Antibody variants against the terminase small subunit

The starting design was an antibody Fv that sat across a mostly helical face of the terminase small subunit. Every structure and binding outcome described here was computed rather than measured.

Target: MTKTKKQIKMEKLKRELRFLIDEDNEIEVEKVDRYLNLVSIFYDLDKSIKDKGVMVETVNANQTFLKENPAVTAKTKVNASLLKLDVFFDKKREEYEAKMAKSNEIDEEDFT

Starting design: VH: EVQLVQSGAEVKKPGASVKVSCKASGYNVTYYPIHWVRQAPGQGLEWIGGIDPEDGDAIYRRKFQGRVTMTADTSTSTVYMELSSLRSEDTAVYYCARIGPRSDSYWGQGTLVTVSS VL: DVQVTQSPSSLSASVGDRVTITCRSSQSLLSYNQGSYLSWYLHKPGKAPQLLIYEISKRASGVPDRFSGSGSGTDFTLTISSLQPEDFATYYCMQQFPDSITFGQGTKVEIK

In silico complex, binder last:
């Protein structure tokens, strides 16, 4: 019933990303959906690391070892995928900014 | 062809609630938010809020926060707006609309809500 | 809150006149943290609002060439080059953000 802080953050991100794209272009819609899914996974992996630490106990044969929490490597891979999608969204933001900088042809200096 | 079809006119007493429906067709309803806009007699257009039908995320203009609830049923491609604690100044025509920044907009036919004692 | 102010609130004109309506926003379209778009609508009693112009200057489908939009930053203009009988209506500018919409108060164009 009550939304979590993560849900609120994800909903805001979705609104902002959907505002950048062509909503009639299913490929662009899919990129937003994929991005949001990866961000959600990133947060879940981050929570696992916070809950269990960066090193976890593993038992092999009769001995206990410490090894890196698998979420640490997974988080790095997810982040790399997010950075690739960021290129697309950064380009959309640049196109918006350029369009807005050049939208007015009225020259204030031509007043009579 | 994109269409938004709204429920019929309502007459309500002060303090009651009204729920207006908006059925979308001709597109995937989960791809676009649906906005609600009203016009009271002699007044301009006023945005009430909007809803993302995919996840039910709704944003309300602060003036209506606490009195308005927007919901969606994607299985029927229908969005609802409920306004509670009605006052006479809530008398207006209520529109649902698909309003995009970079595309054409599509509007429902409007629903007259009359609040009178 | 974002405010959008139109000028004039009303005007009287004859068929064939050039009509200019202005719109001023309290928040620029080009924002570092949040982009927005400006549109123009025509509204007649008993009918749904009709989109005329989106993205400052792009005419919506089926909108005649006599309608044009321009502007940048916080100041925008709708121009009707030669007013026709069907153009007597109320005109609204609208600024759209990812999480909100603001309409101007409207400009009523009446027959002289």
């Amino acid at each position: 019933m009550t939304k979590t802080k993560k849900q609120i953050k994800m909903e805001k991100l979705k609104r902002e990303l959907r505002f950048l794209i062509d909503e009639d272009n299913e490929i662009e819609v899919e990129k937003v959906d994929r991005y949001l899914n990866l961000v959600s996974i990133f947060y879940d992996l981050d929570k696992s690391i916070k809950d269990k630490g960066v090193m976890v106990e593993t038992v092999n044969a009769n001995q206990t070892f410490l090894k890196e929490n698998p979420a640490v490597t997974a988080k790095t891979k997810v982040n790399a995928s997010l950075l690739k999608l960021d290129v697309f969204f950064d380009k959309k933001r640049e196109e918006y900014e350029a369009k807005m900088a050049k939208s007015n042809e009225i020259d204030e200096e031509d007043f009579t | 062809e994109v269409q938004l079809v709204q429920s019929g006119a309502e007459v309500k007493k002060p303090g009651a609630s009204v729920k207006v429906s908006c059925k979308a067709s001709g597109y995937n309803v989960t791809y676009y938010p649906i906005h609600w806009v009203r016009q009271a007699p002699g007044q301009g257009l006023e945005w009430i809020g909007g809803i993302d039908p995919e996840d039910g995320d709704a944003i309300y203009r602060r003036k209506f926060q606490g009195r308005v609830t927007m919901t969606a049923d994607t299985s029927t491609s229908t969005v609802y707006m409920e306004l509670s604690s009605l006052r006479s100044e809530d008398t207006a025509v209520y529109y649902c609309a698909r309003i995009g920044p970079r595309s054409d907009s599509y509007w429902g036919q409007g629903t007259l809500v009359t609040v009178s004692s | 809150d974002v405010q959008v102010t139109q000028s004039p609130s009303s005007l009287s004109a004859s068929v064939g006149d050039r009509v200019t309506i202005t719109c001023r926003s309290s928040q620029s379209l080009l924002s570092y943290n949040q982009g927005s778009y400006l549109s123009w609508y025509l509204h007649k009693p008993g009918k749904a609002p009709q989109l005329l112009i989106y993205e400052i200057s792009k005419r919506a489908s089926g909108v005649p060439d006599r309608f044009s939009g321009s502007g940048s930053g916080t100041d925008f203009t709708l121009t009707i080059s030669s007013l026709q009988p069907e153009d007597f209506a109320t005109y609204y500018c609208m600024q759209q953000f990812p999480d909100s919409i603001t309409f101007g108060q409207g400009t009523k164009v009446e027959i002289k």

Numbering is sequential along each chain. Antibody residues are labelled heavy or light, and unlabelled residues are the target's. Acidic side chains in CDR-H2 faced Lys3, Lys14, Arg15 and Arg18, while CDR-H1 lay by Glu23, Asp24 and Glu26. Both chains closed around Phe19, and the light chain also covered Tyr96 and Met100. Each variant was made from, and compared with, the best design so far, called the incumbent.

Heavy P101M replaced a CDR-H3 proline resting on Phe19. It came out far behind in the prediction, with no reliable bound structure. The compact ring may both fit Phe19 and hold the loop in shape.

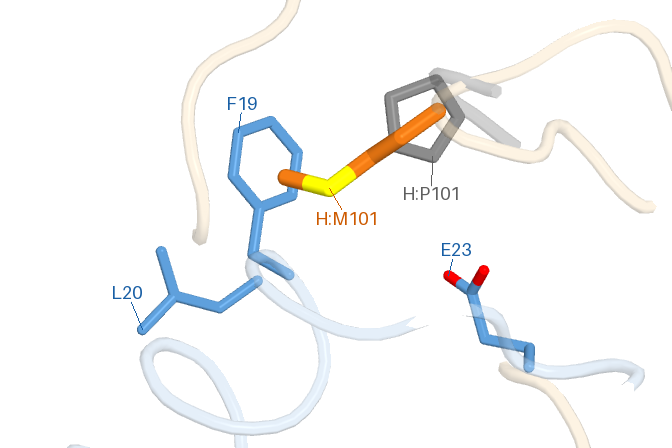
Heavy P101M is overlaid on the incumbent's pose, with the old side chain gray, the new one orange and target Phe19, Leu20 and Glu23 blue. Only one of the repeated predictions is pictured each time, with dashes for its possible hydrogen bonds; a bond that most other predictions lack is treated as absent in the text.

Light Q96M changed a CDR-L3 glutamine that also lay against Phe19. The prediction put it far behind and could not settle on a pose. Methionine usually suits an aromatic neighbour, so the contacts do not explain this.

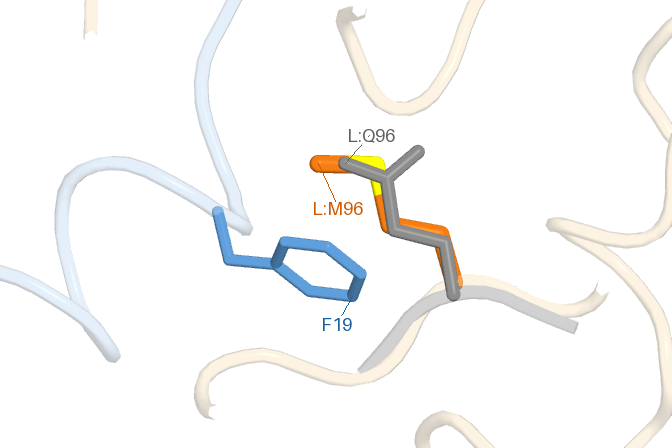
Light Q96M is overlaid on the incumbent's pose beside target Phe19.

Heavy D52W, heavy R102S and light L29Q came together. The aspartate had paired with Lys14, the arginine had hydrogen-bonded to the backbone of Phe19 and Ile21, and the leucine had touched Met100 while its backbone bonded to Tyr96. This variant fell far behind. It had no dependable pose, and the blame cannot be divided.

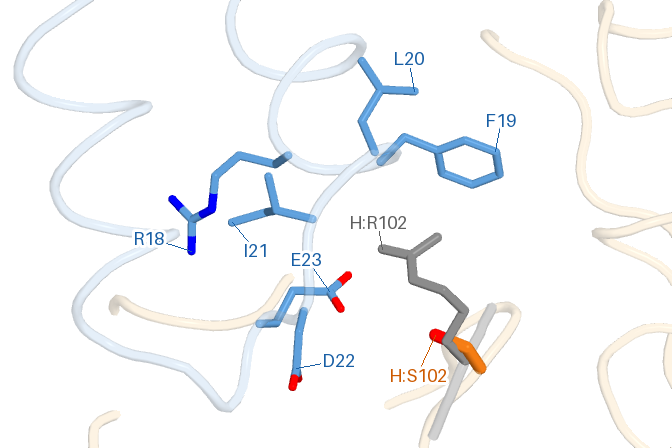
Heavy R102S is overlaid on the incumbent's pose along target Arg18 to Glu23.

Light G35L added a side chain in CDR-L1, where glycine had only grazed Phe19 and Tyr96. It came out ahead in the prediction and became the incumbent. The leucine nestled against Phe19, Leu20, Arg93 and Tyr96, probably filling a largely hydrophobic gap between helices.

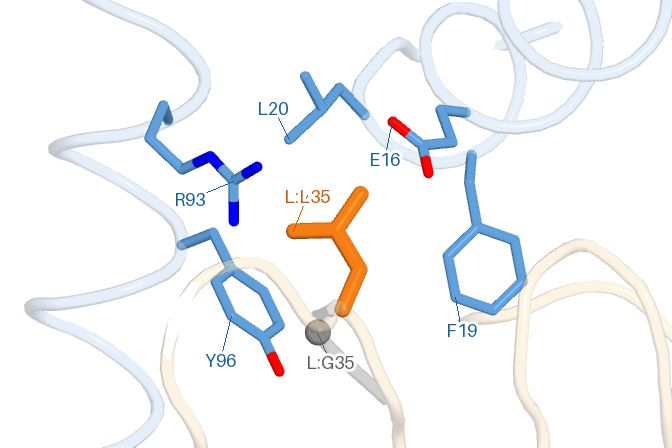
Light G35L is shown among target Phe19, Leu20, Arg93 and Tyr96.

Light L29I and S36K altered residues whose backbones bonded to Tyr96, and the accompanying light I56P replaced a CDR-L2 contact with Ser103. Together they landed far behind, without a trustworthy pose. Branching, added charge or proline's rigid backbone could each have disturbed these loops.

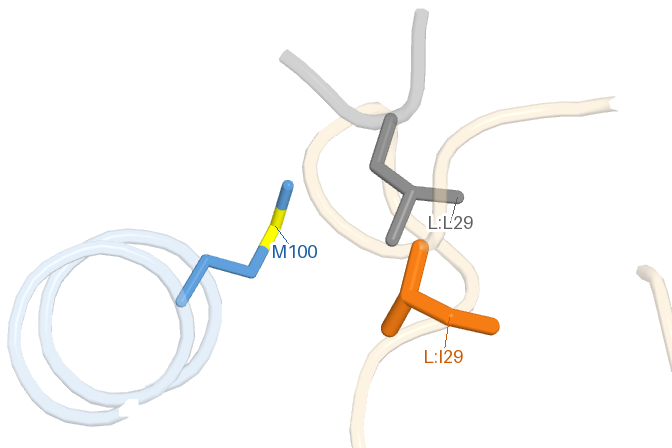
Light L29I is shown beside target Met100.

Heavy E54D shortened a salt-bridge partner of Lys14 and Arg18, light L35Y replaced the new leucine between Phe19 and Tyr96, and light S36F enlarged the serine whose backbone bonded to Tyr96. The prediction left this combination far behind, its placement uncertain. Adjacent aromatic rings may have crowded the site, though no mutation was isolated.

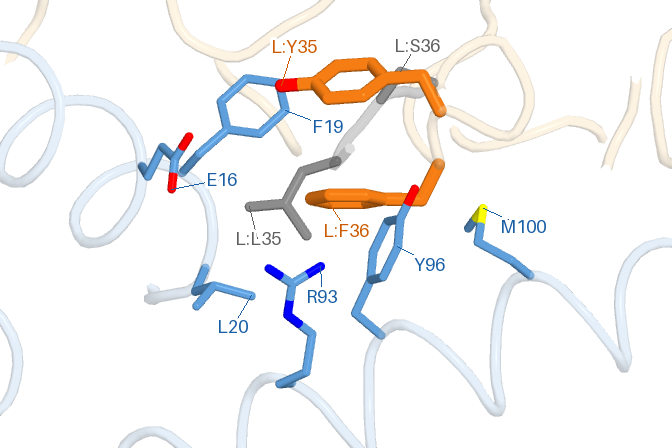
Light L35Y and S36F are overlaid on the incumbent's pose near target Phe19, Leu20, Tyr96 and Met100.

Light L30D, L35I and S57G changed, respectively, a contact with Met100, the gap-filling leucine and a serine that brushed Ser103. The variant came out about level and was not kept. Isoleucine still met Phe19, Leu20 and Tyr96, while the aspartate and glycine made little contact. Another aliphatic residue thus seemed acceptable at light 35.

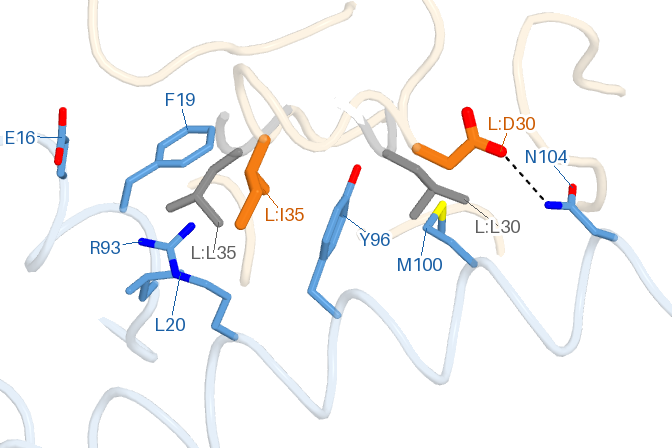
Light L35I and L30D are shown with target Phe19, Leu20, Tyr96 and Met100.

Heavy Y32G removed a CDR-H1 tyrosine that leaned on Glu23 and hydrogen-bonded to Asp24. It trailed far behind in the prediction, and no convincing pose emerged. Glycine presumably gave up that hold on the acidic loop and loosened the backbone.

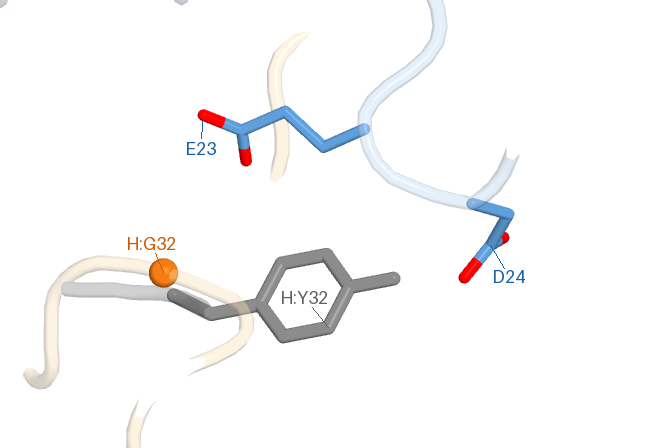
Heavy Y32G is overlaid on the incumbent's pose by target Glu23 and Asp24.

Light L35E put a carboxylate where leucine had met Phe19, Leu20, Arg93 and Tyr96. This came out far behind, with its binding mode unresolved. Burying a charge likely cost more than pairing with Arg93 could repay.

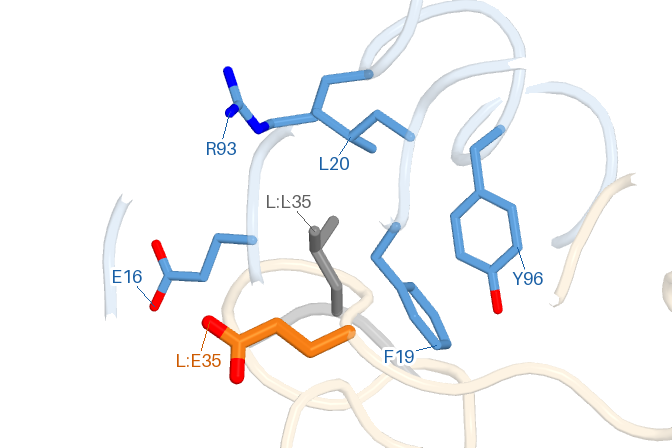
Light L35E is shown among target Glu16, Phe19, Leu20, Arg93 and Tyr96.

Heavy D55Q neutralized a partner of Lys14 that also sat near Glu11. With it came light F97L, at a glancing contact with Phe19, and light P98Y, at a proline lying on Glu16 and Phe19. The set ranked far behind and could not be placed reliably. A reshaped CDR-L3 is one possible cause, the missing salt bridge another.

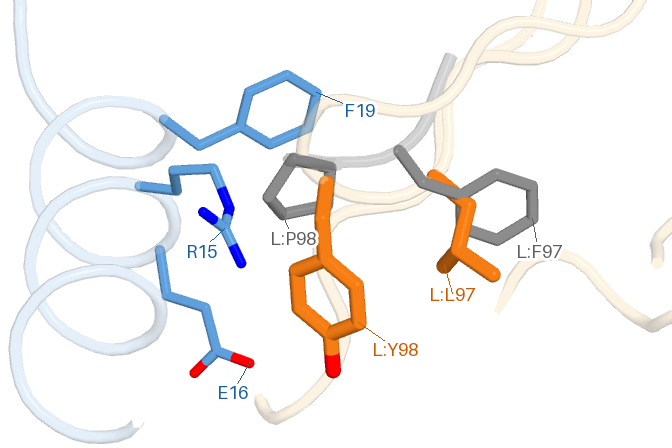
Light P98Y and F97L are overlaid on the incumbent's pose near target Arg15, Glu16 and Phe19.

Heavy D52G deleted a CDR-H2 side chain salt-bridged to Lys14. The prediction was roughly a tie, so the incumbent stayed. Glycine made no lasting contact, and heavy Glu54 lost its bridge to Arg18. Neighbouring acids probably sufficed to hold Lys14.

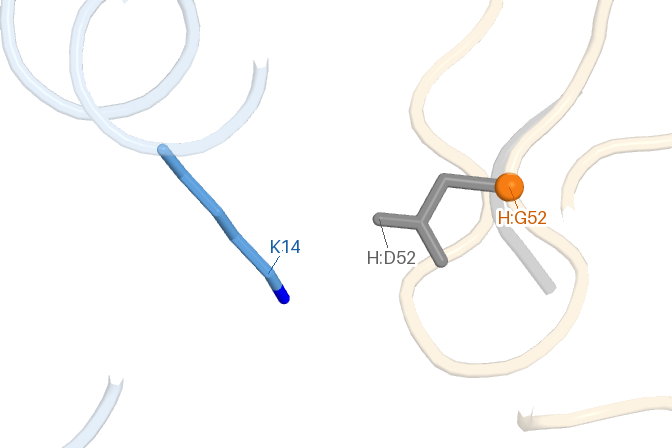
Heavy D52G is shown beside target Lys14.

Heavy Y31R replaced a CDR-H1 tyrosine whose backbone bonded to Arg18. It came out ahead and took over as incumbent. Arginine kept that bond, hydrogen-bonded to the Glu23 backbone and formed a salt bridge with Glu26. These gains apparently outweighed its closeness to the positive Arg18 and the loss of the bridge from heavy Glu54 to that residue.

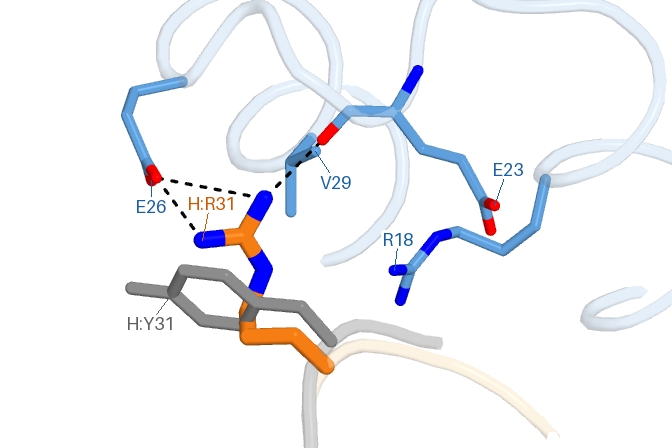
Heavy Y31R is shown with target Arg18, Glu23, Glu26 and Val29.

Heavy R31D reversed the charge facing Glu26, heavy R102L removed a hydrogen-bond donor to the Ile21 backbone, and light S57N changed a residue with no consistent contact. The prediction placed them far behind, with no credible pose. Repulsion from the acidic patch is a plausible cause, but it was not tested alone.

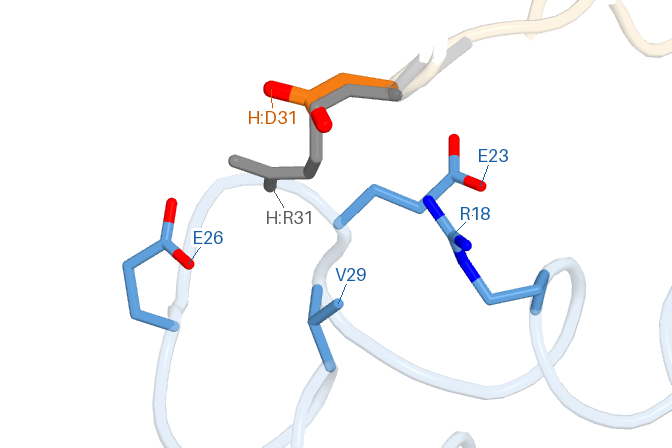
Heavy R31D is overlaid on the incumbent's pose near target Arg18, Glu23 and Glu26.

Light F97T shrank a CDR-L3 residue that only skimmed Phe19. It finished about even and was set aside. Threonine skimmed Phe19 too, suggesting that the ring had contributed little.

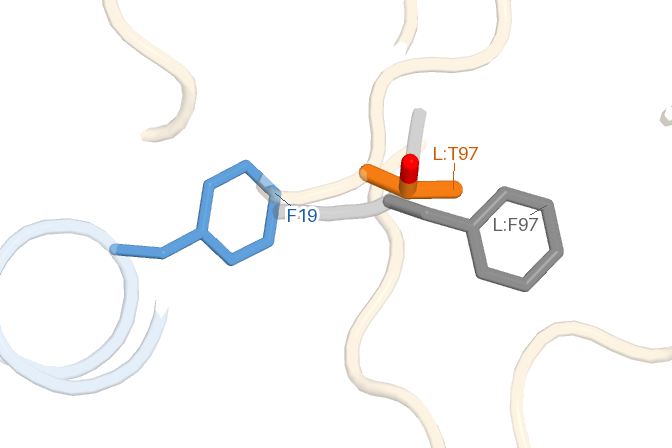
Light F97T is shown beside target Phe19.

Heavy G100L, light Y37W and light F97T were then combined. The CDR-H3 glycine had made no stable contact, the CDR-L1 tyrosine had lain against Phe19, Tyr96 and Met100, and the phenylalanine had grazed Phe19. This variant came out ahead in the prediction, and all three mutations passed into the incumbent. Leucine reached Glu23, and tryptophan added Lys99 to the tyrosine's contacts. Heavy Ser103 gained a hydrogen bond to Asp24, while heavy Arg102 lost its bond to Ile21. Since light F97T alone had been neutral, one or both enlarged side chains probably supplied the gain.

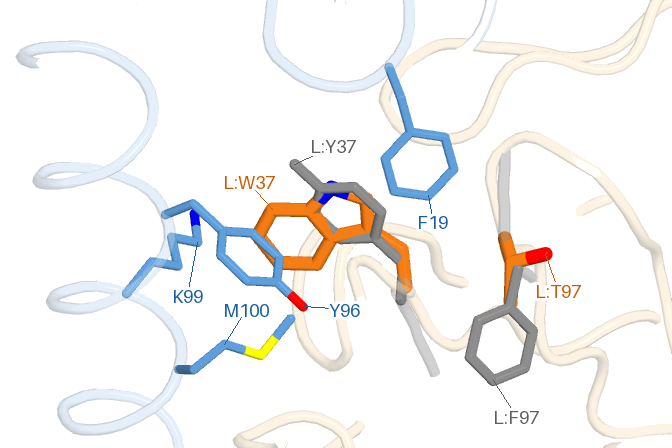
Light Y37W and F97T are shown with target Phe19, Tyr96, Lys99 and Met100.

Heavy D57Y, light K58Q and light P98D replaced an aspartate bridging Lys3 and Arg15, a lysine close to the like-charged Lys99, and a proline against Arg15, Glu16 and Phe19. The variant came out behind. Tyrosine lay on Lys3, Ile8 and Glu11, and glutamine made no regular contact. The new aspartate paired with Lys12 and Arg15 but sat near Glu16 and gave up Phe19. Heavy Tyr32 also lost its bond to Asp24, and heavy Asp55 its bridge to Lys14, so the new pairings seemingly did not cover the losses.

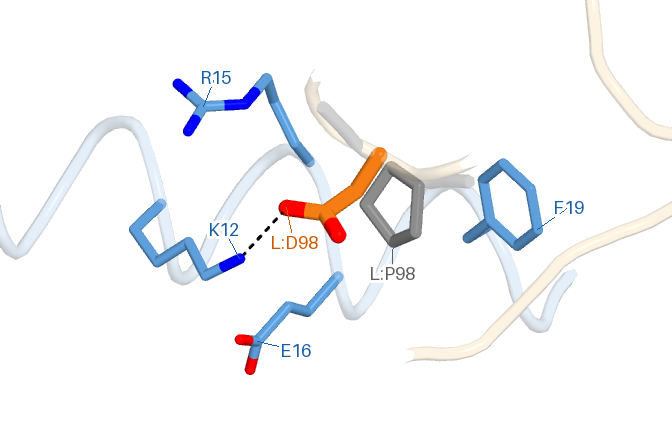
Light P98D is shown with target Lys12, Arg15, Glu16 and Phe19.

Heavy I59D swapped out a CDR-H2 isoleucine resting on Arg15. It fell behind in the prediction, even though the aspartate formed a salt bridge with that arginine. An ion pair must pay for shedding water, and nonpolar contact was probably worth more here.

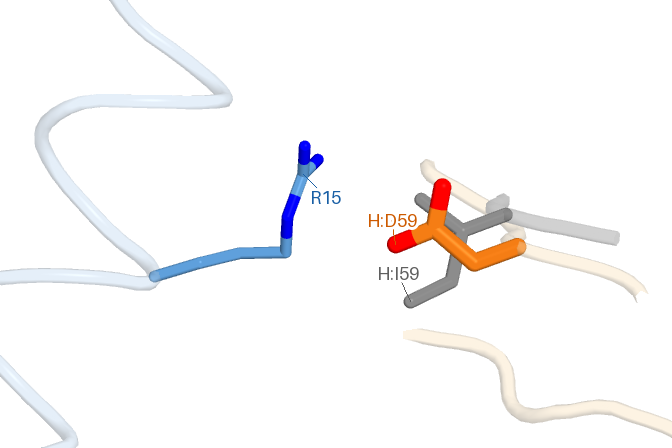
Heavy I59D is shown beside target Arg15.

The best design overall carried heavy Y31R and G100L with light G35L, Y37W and F97T. It came out far ahead of the start in the prediction, with a confidently modelled interface.

Final design: VH: EVQLVQSGAEVKKPGASVKVSCKASGYNVTRYPIHWVRQAPGQGLEWIGGIDPEDGDAIYRRKFQGRVTMTADTSTSTVYMELSSLRSEDTAVYYCARILPRSDSYWGQGTLVTVSS VL: DVQVTQSPSSLSASVGDRVTITCRSSQSLLSYNQLSWLSWYLHKPGKAPQLLIYEISKRASGVPDRFSGSGSGTDFTLTISSLQPEDFATYYCMQQTPDSITFGQGTKVEIK

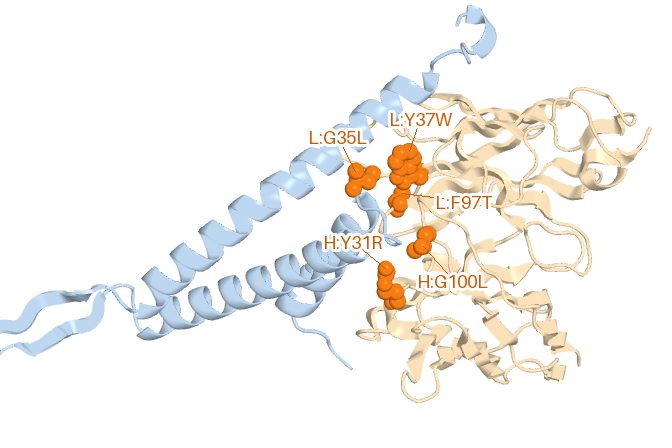
The final complex is shown with the target pale blue, the antibody pale orange and the side chains that differ from the start as orange spheres.

For this target, the predictions favor hydrophobic cover over Phe19, Leu20, Tyr96 and Met100, with an aliphatic residue at light 35 and an aromatic one at light 37. Tryptophan there and leucine at heavy 100 were supported only in combination. Around Phe19, they favor keeping heavy Pro101, light Gln96 and, less certainly, light Pro98. The acidic stretch from Glu23 to Glu26 suits arginine at heavy 31 and tyrosine at heavy 32. The basic patch around Lys14 and Arg15 suits an acidic CDR-H2, although heavy Asp52 appeared dispensable. The predictions argue against a negative charge at light 35, methionine at heavy 101 or light 96, stripping away heavy Tyr32, and trading the nonpolar contact of heavy Ile59 for a salt bridge.